# Design review: a minibinder for a FeoA family protein

This site on a FeoA family protein from Eubacteriales poses a mixed chemical problem. Nonpolar side chains and exposed backbone lie among charges of both signs, so a binder has to cover the surface while compensating any polar groups it takes out of water.

Target sequence: MSKALSDLKLGEKATITSITAPLPIKQRFMDMGLVKGSQVAIEKLAPLGNPIQISLKGYSLCIRKEDAQYILIA

Starting binder, 86 residues: SQEEEDEEGIERIKEELFPILAKLKAQDIELNYRAKREKDDIVVTLRTRKKGVIKDKILRAPKSLGKDEMAGILIKRAGEWLKEQQ

Backbone model:
């Protein structure tokens, strides 16, 4: 059973296993460095759970929760 | 310890920048940033991407100021620069 980045709890780390997003969204993820093998962690959650701030390669960035569901992790 | 103060300042920077990042993301402006410990400074590196245009900014504040003043300076300057990107 695959987990998505949207399923991680605050402070949890994971490694990206695949990205299932449509090509326009997938390309933006790749431009930000969200690719298979990247380690990610949840840093901050907005009060309503959207957006999500993550760490990636030492950088912090925000993604939408609905976009995070396309990022499968282990 | 100095490391603990540095990390507390960095955490405050991240906490205060998060609403700004969320606002920029809602405007389709992507922001990546790093807050990093160096020997004498805390350094914040900011990169925005808006409609394919990338802009970078590097900000520094001395650790010798103490975590609250150091973080406050970096938060203020980052906020000012990020507001200009909107």
């Amino acid at each position: 059973m695959s987990k998505a980045l949207s399923d991680l709890k605050l402070g949890e780390k994971a490694t990206i296993t695949s990205i299932t997003a449509p090509l326009p969204i997938k390309q933006r993820f790749m431009d930000m460095g969200l690719v298979k093998g990247s380690q990610v962690a949840i840093e901050k959650l907005a009060p309503l759970g959207n957006p999500i701030q993550i760490s990636l390669k030492g950088y912090s960035l925000c993604i939408r929760k609905e976009d995070a569901q396309y990022i499968l992790i282990a | 310890s100095q490391e603990e103060e540095d990390e507390e300042g960095i955490e405050r920077i991240k906490e205060e920048l998060f609403p700004i990042l969320a606002k920029l993301k809602a405007q389709d402006i992507e922001l990546n940033y790093r807050a990093k410990r160096e020997k004498d400074d805390i350094v914040v590196t900011l990169r925005t991407r808006k409609k394919g245009v990338i802009k970078d900014k590097i900000l520094r504040a001395p650790k010798s100021l103490g975590k609250d003043e150091m973080a406050g300076i970096l938060i203020k300057r980052a906020g000012e620069w990020l507001k200009e990107q909107q």

All structures and binding effects described here come from computation and would have to be confirmed by experiment. Each candidate makes one mutation in the reference, the best binder so far. Residues belong to the binder unless identified as the target's.

## 1. Glu30 to Asp

Glu30, on the first strand, rests against target Met32. With Asp here, the binder is predicted to bind much more tightly, and this candidate becomes the reference. Asp30 keeps the methionine contact and adds a salt bridge to target Arg28, while Lys25 gains a hydrogen bond to the backbone of target Cys62. The shorter side chain probably places its carboxylate better for the arginine.

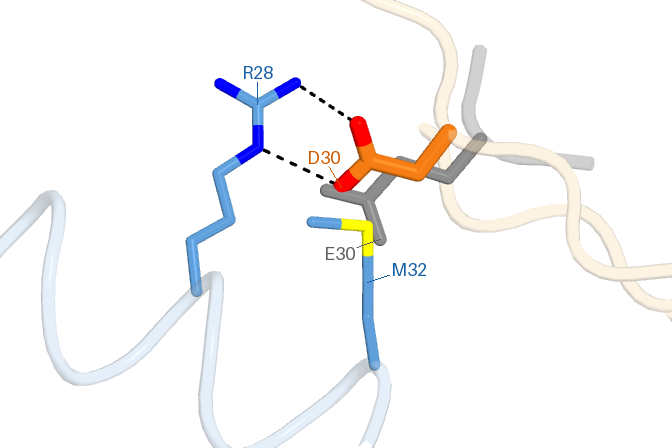
Glu30 to Asp, with the old side chain in gray, the new one in orange, and target Arg28 and Met32 in blue. Only one of the repeated predictions is pictured each time, with dashes for its possible hydrogen bonds; the description keeps to bonds found in a majority of the models.

## 2. Phe18 to Ser

Phe18, on the first helix, lies across target Lys44, Leu45, Ala46, Gln53 and Cys62. The serine candidate is far inferior by the score and is set aside. No reliable bound arrangement emerges for it, which suggests that this version of the binder depends on the ring's broad packing.

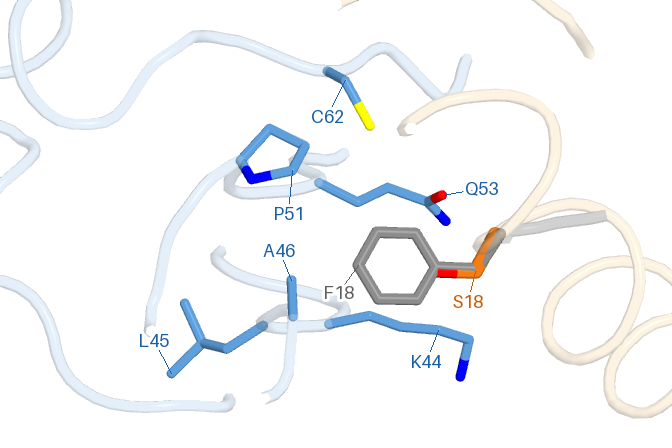
Phe18 to Ser, with the variant overlaid on the earlier design's pose, near target Lys44, Leu45, Ala46, Gln53 and Cys62.

## 3. Lys25 to Leu

Lys25, on the first helix, contacts target Cys62 and Arg64, with its positive charge close to target Arg28. Leucine is predicted to bind better and is carried forward. It gives up the hydrogen bond to target Cys62, keeps the backbone bond to target Arg64, and extends the packing to target Ile63. Relief of charge repulsion and a better nonpolar fit may both contribute.

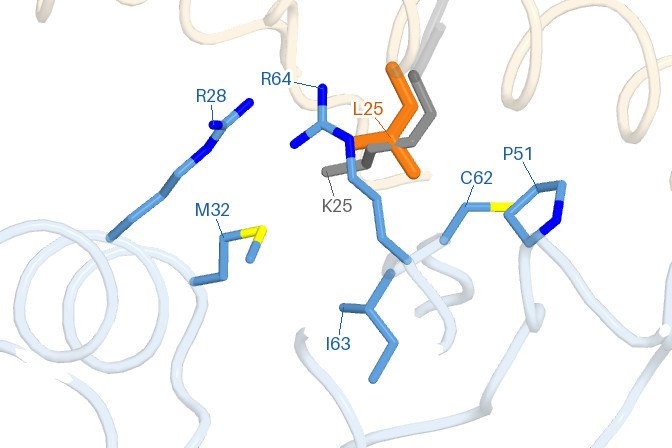
Lys25 to Leu among target Arg28, Pro51, Cys62, Ile63 and Arg64.

## 4. Asn32 to Leu

Asn32, on the first strand, hydrogen-bonds to the backbone of target Met32. Predicted binding hardly changes, so the reference stands. Leu32 instead lies against target Met32 and Tyr59, and several contacts shift elsewhere, including loss of the salt bridge from Lys14 to target Glu43. The added packing may roughly repay the lost polar interactions.

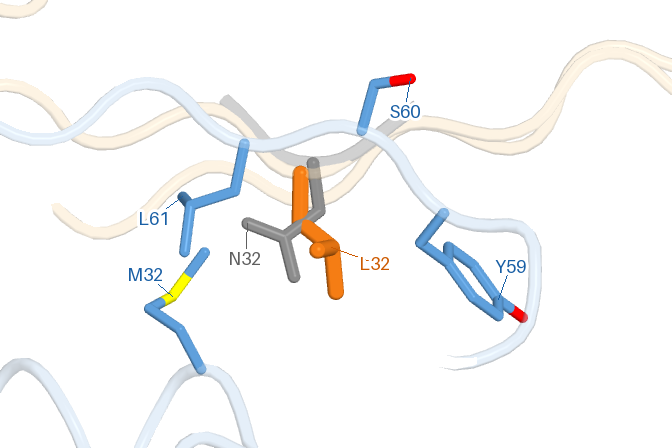
Asn32 to Leu beside target Met32, Tyr59, Ser60 and Leu61.

## 5. Asp28 to Gly

From a loop, Asp28 forms salt bridges with target Arg28 and Arg64, plus a backbone hydrogen bond to the former. The mutation is predicted to be harmful and is not kept. Glycine makes no lasting contact with the target. The likely cost is the loss of an acid between two arginines, perhaps compounded by a more flexible loop.

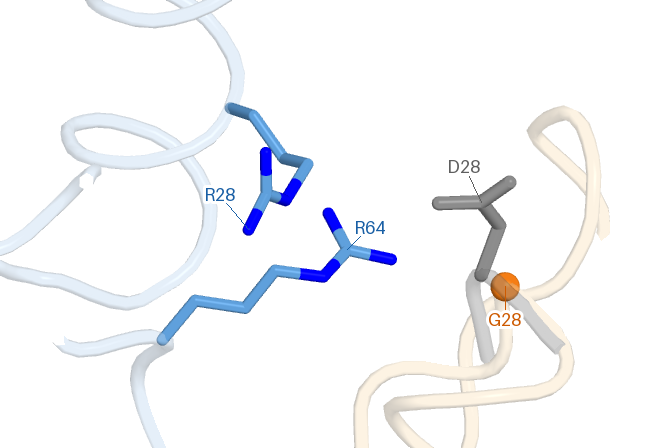
Asp28 to Gly with target Arg28 and Arg64.

## 6. Ile58 to Thr

Ile58 sits on the third strand, without persistent target contact. Threonine is predicted to be harmless, but offers no gain and is not adopted. It also stays off the interface, which probably explains the tolerance, although the salt bridge between Arg49 and target Asp31 drops out.

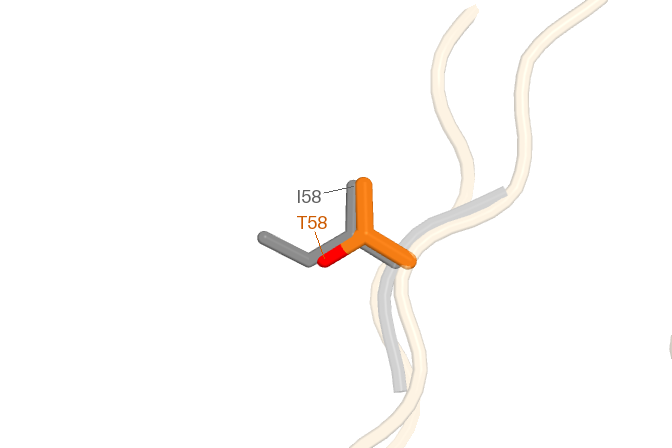
Ile58 to Thr, with no target residue near enough to draw.

## 7. Lys14 to Asn

Lys14, on the first helix, pairs with target Glu43. This candidate is predicted to bind far more weakly, and lysine stays. The variant cannot be placed on the target with confidence. A long, positive side chain may help orient the helix, but the salt bridge alone is an incomplete explanation, since candidate 4 loses it without penalty.

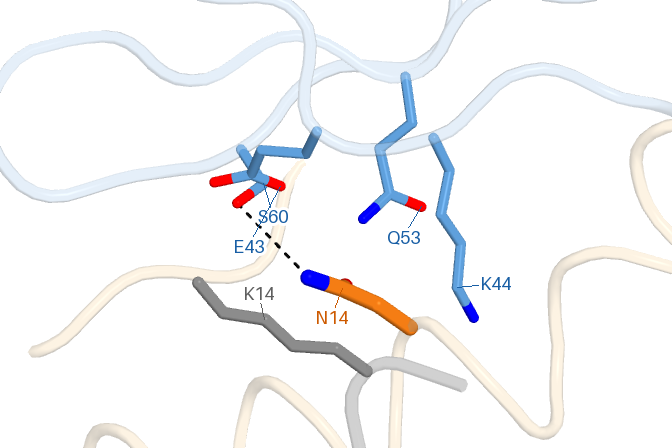
Lys14 to Asn near target Glu43, Lys44, Gln53 and Ser60.

## 8. Glu15 to Arg

Glu15, on the first helix, leans against target Lys44 and forms a salt bridge with it. Reversing the charge leaves predicted binding about level and the reference unchanged. Arg15 only grazes that lysine. The original pair probably contributes little, as is common for salt bridges that compete with water.

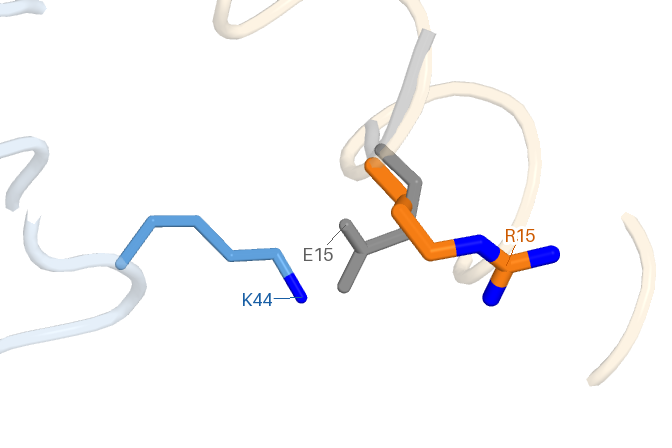
Glu15 to Arg next to target Lys44.

## 9. Tyr33 to Leu

Tyr33, on the first strand, hydrogen-bonds to target Gln53 and meets target Ser60 through both packing and a backbone-to-backbone hydrogen bond. Leucine is inferior by the score and is dropped. Of those contacts, only the backbone bond survives. The aromatic ring and its hydroxyl therefore appear to add something that strand pairing alone cannot supply.

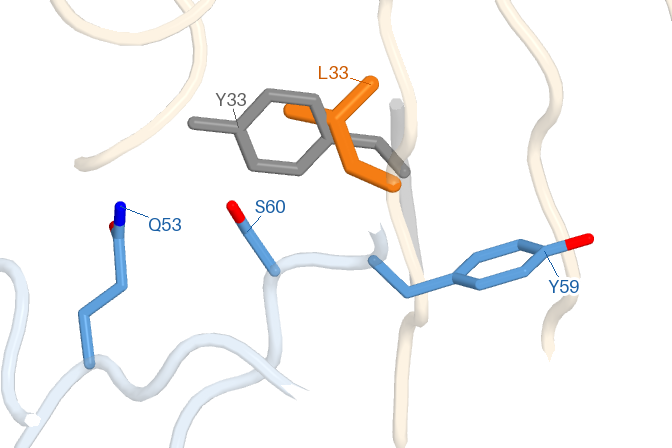
Tyr33 to Leu alongside target Gln53, Tyr59 and Ser60.

## 10. Leu21 to Ala

Leu21, on the first helix, touches target Leu61 and Cys62. The alanine candidate is predicted to bind more tightly and becomes the reference. Ala21 retains only the cysteine contact, but Leu25 now reaches target Pro51, and Asn32 settles against target Met32 and Leu61. Less bulk may let these neighbors seat better. The gain comes despite Glu11 and Glu15 losing their salt bridges to target Lys44.

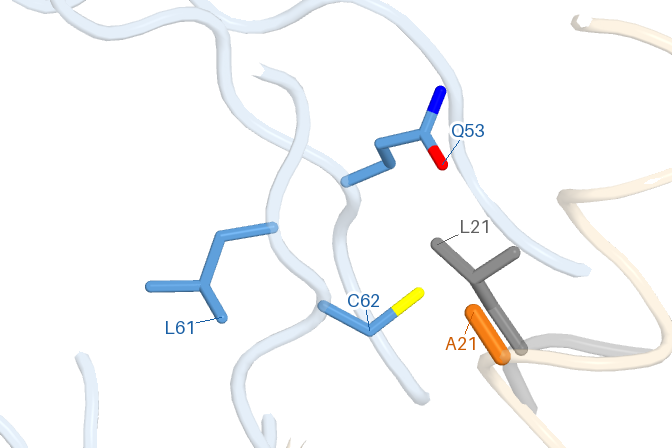
Leu21 to Ala facing target Gln53, Leu61 and Cys62.

## 11. Arg49 to His

Arg49, on the second strand, lies along target Arg28, Asp31 and Met32, pairing with the aspartate despite the like charge nearby. With histidine the binder is predicted to bind worse, so arginine remains. His49 scarcely reaches target Asp31, and Asn32 loses its hydrogen bond to target Met32. Shorter and mostly neutral, histidine probably replaces neither the reach nor the charge of arginine.

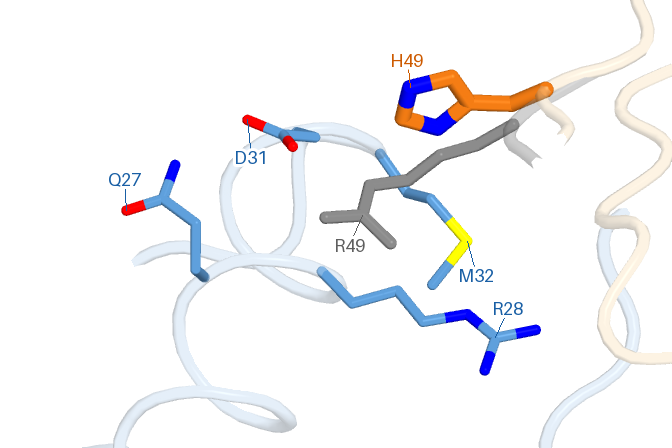
Arg49 to His near target Gln27, Arg28, Asp31 and Met32.

## 12. Phe18 to Ser

In a reference that now carries Leu25 and Ala21, Phe18 still covers target Lys44, Leu45, Ala46, Gln53 and Cys62. This time serine is about equal by the score, though it is not adopted. Ser18 exchanges the packing for a hydrogen bond to target Gln53. The contrast with candidate 2 suggests that the two intervening mutations reduce dependence on the ring, but their separate roles are unresolved.

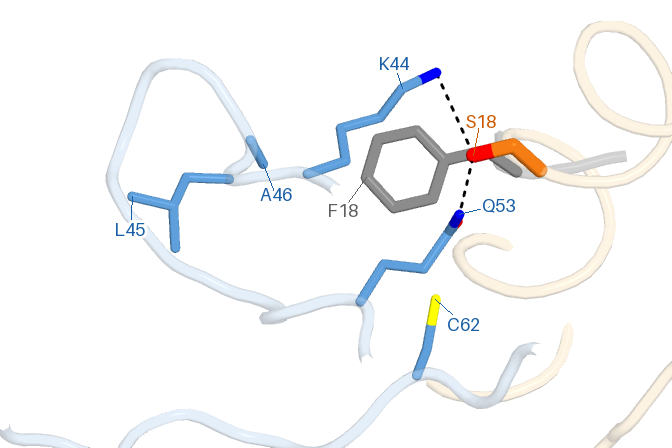
Phe18 to Ser with target Lys44, Leu45, Ala46, Gln53 and Cys62.

## 13. Ala26 to Gln

Ala26, late in the first helix, just brushes target Arg64. The mutation is predicted to be neutral, and alanine is retained. Gln26 finds no stable partner on the target, so its extra length and amide apparently go unused. Lys14 again loses its bridge to target Glu43 without evident cost.

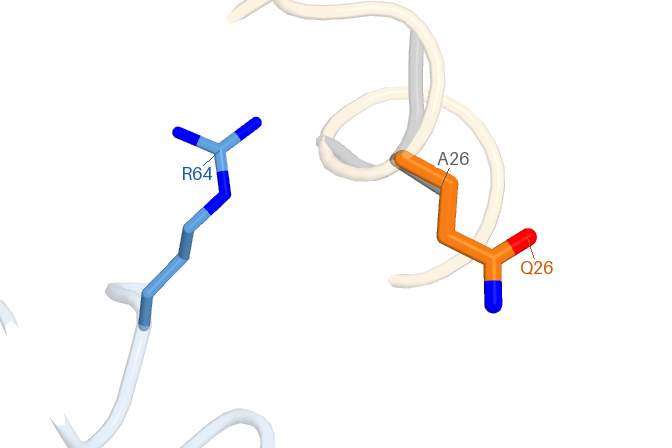
Ala26 to Gln beside target Arg64.

## 14. Lys14 to Arg

In the reference, Lys14 makes its salt bridge to target Glu43. Arginine is predicted to bind about as well and does not displace it. Arg14 preserves the bridge and adds a hydrogen bond to target Ser60, while Ala21 loses contact with target Cys62. Taken with the asparagine result, this suggests that either long, basic side chain suits the position.

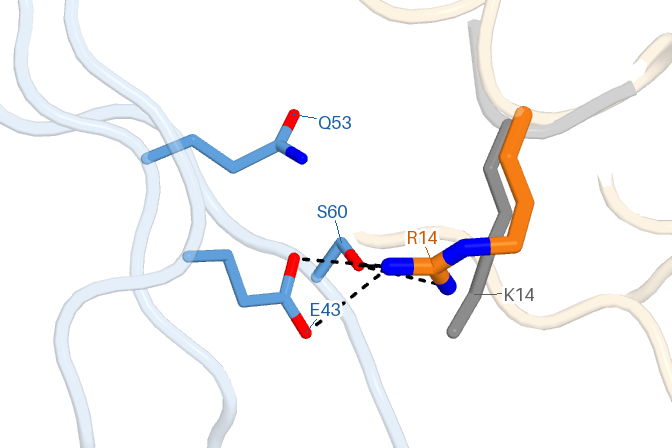
Lys14 to Arg among target Glu43, Gln53 and Ser60.

## 15. Glu15 to Asp

Glu15 now has only glancing contact with target Lys44. Shortening it makes no appreciable difference to predicted binding, and the reference holds. Both Asp15 and Glu11 form salt bridges with that lysine in the variant. As with candidate 8, charge pairing here seems to be worth little.

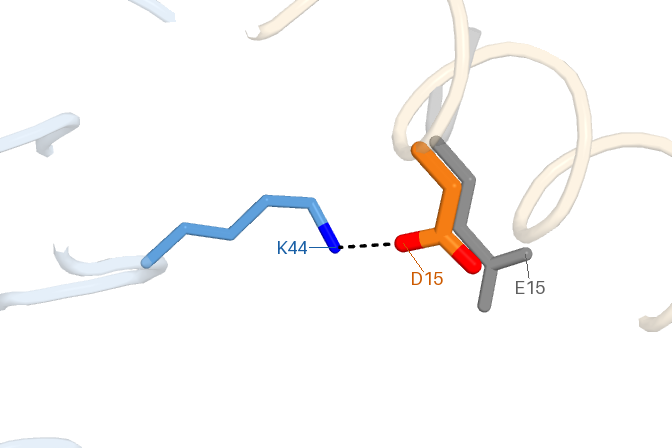
Glu15 to Asp next to target Lys44.

## 16. Arg49 to Glu

Arg49 spans target Arg28, Asp31 and Met32, with a salt bridge to the aspartate. Glutamate is predicted to be very harmful and is rejected. Glu49 makes only marginal contact with target Arg28. Asp28 also loses its bridge to that arginine, and Arg47 comes away from target Met32. Lost packing and repulsion from target Asp31 could explain why an acid fares worse than histidine.

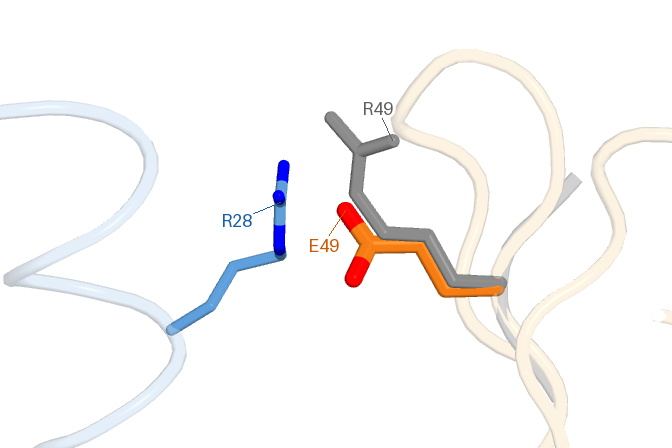
Arg49 to Glu near target Arg28, with the old binder overlaid on the new pose.

## 17. Arg34 to Tyr

Arg34, on the first strand, rests on target Gly58 and Tyr59 and hydrogen-bonds to the latter. The candidate is predicted to bind more weakly and is not carried forward. Tyr34 covers the same residues but lacks the hydrogen bond, and Thr45 loses contact with target Tyr59. Packing at position 34 alone seems insufficient to replace arginine.

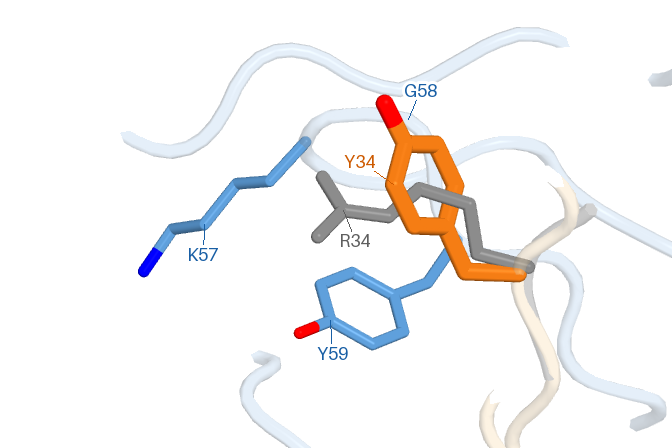
Arg34 to Tyr beside target Lys57, Gly58 and Tyr59.

## 18. Arg34 to Pro

The same Arg34, touching target Gly58 and Tyr59, directly follows the strand-pairing residue Tyr33. Proline is far inferior by the score, leaving the reference in place. Pro34 touches only target Tyr59, without the hydrogen bond, and the Thr45 contact is again lost. Proline also restricts the backbone and lacks an amide hydrogen, so strain in the strand may add to the penalty.

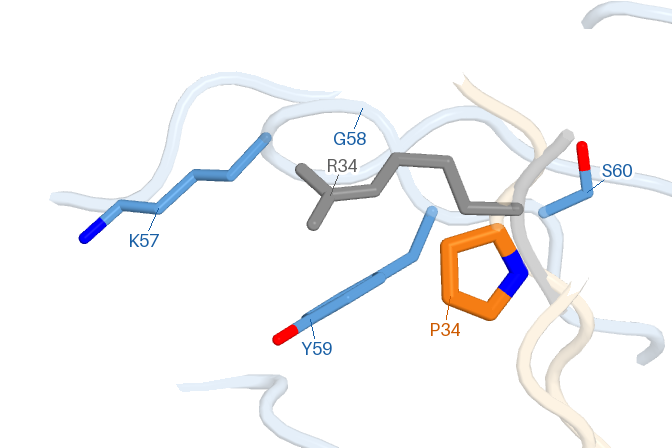
Arg34 to Pro with target Lys57, Gly58, Tyr59 and Ser60.

## The resulting design and what the target wants

The best design is candidate 10, which combines Glu30 to Asp, Lys25 to Leu and Leu21 to Ala. It is predicted to bind far better than the start, and its interface is modelled with confidence.

Final sequence: SQEEEDEEGIERIKEELFPIAAKLLAQDIDLNYRAKREKDDIVVTLRTRKKGVIKDKILRAPKSLGKDEMAGILIKRAGEWLKEQQ

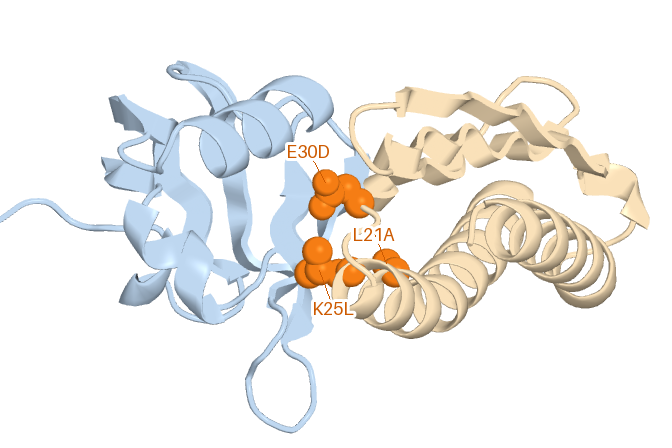
The whole final complex, with the target in pale blue, the binder in pale orange, and the mutated side chains Ala21, Leu25 and Asp30 as orange spheres.

The predictions favor acids facing the target's arginines: Asp28 between target Arg28 and Arg64, and the short Asp30 beside target Arg28. Around target Pro51, Cys62 and Ile63, they favor a nonpolar helix face with leucine at binder position 25 and the smaller alanine at 21. Phe18 packs broadly, although its importance depends on the surrounding sequence.

Along the strands, the preferred residues combine packing with polar bonds: Tyr33 at target Gln53 and Ser60, Arg34 at target Tyr59, and Arg49 at target Asp31. Opposite target Glu43, binder position 14 accepts lysine or arginine. The substitutions tried at 15, 26, 32 and 58 make little predicted difference.

In the binder, the predictions argue against asparagine at 14, lysine at 25, glycine at 28, leucine at 33, tyrosine or especially proline at 34, and histidine or especially glutamate at 49.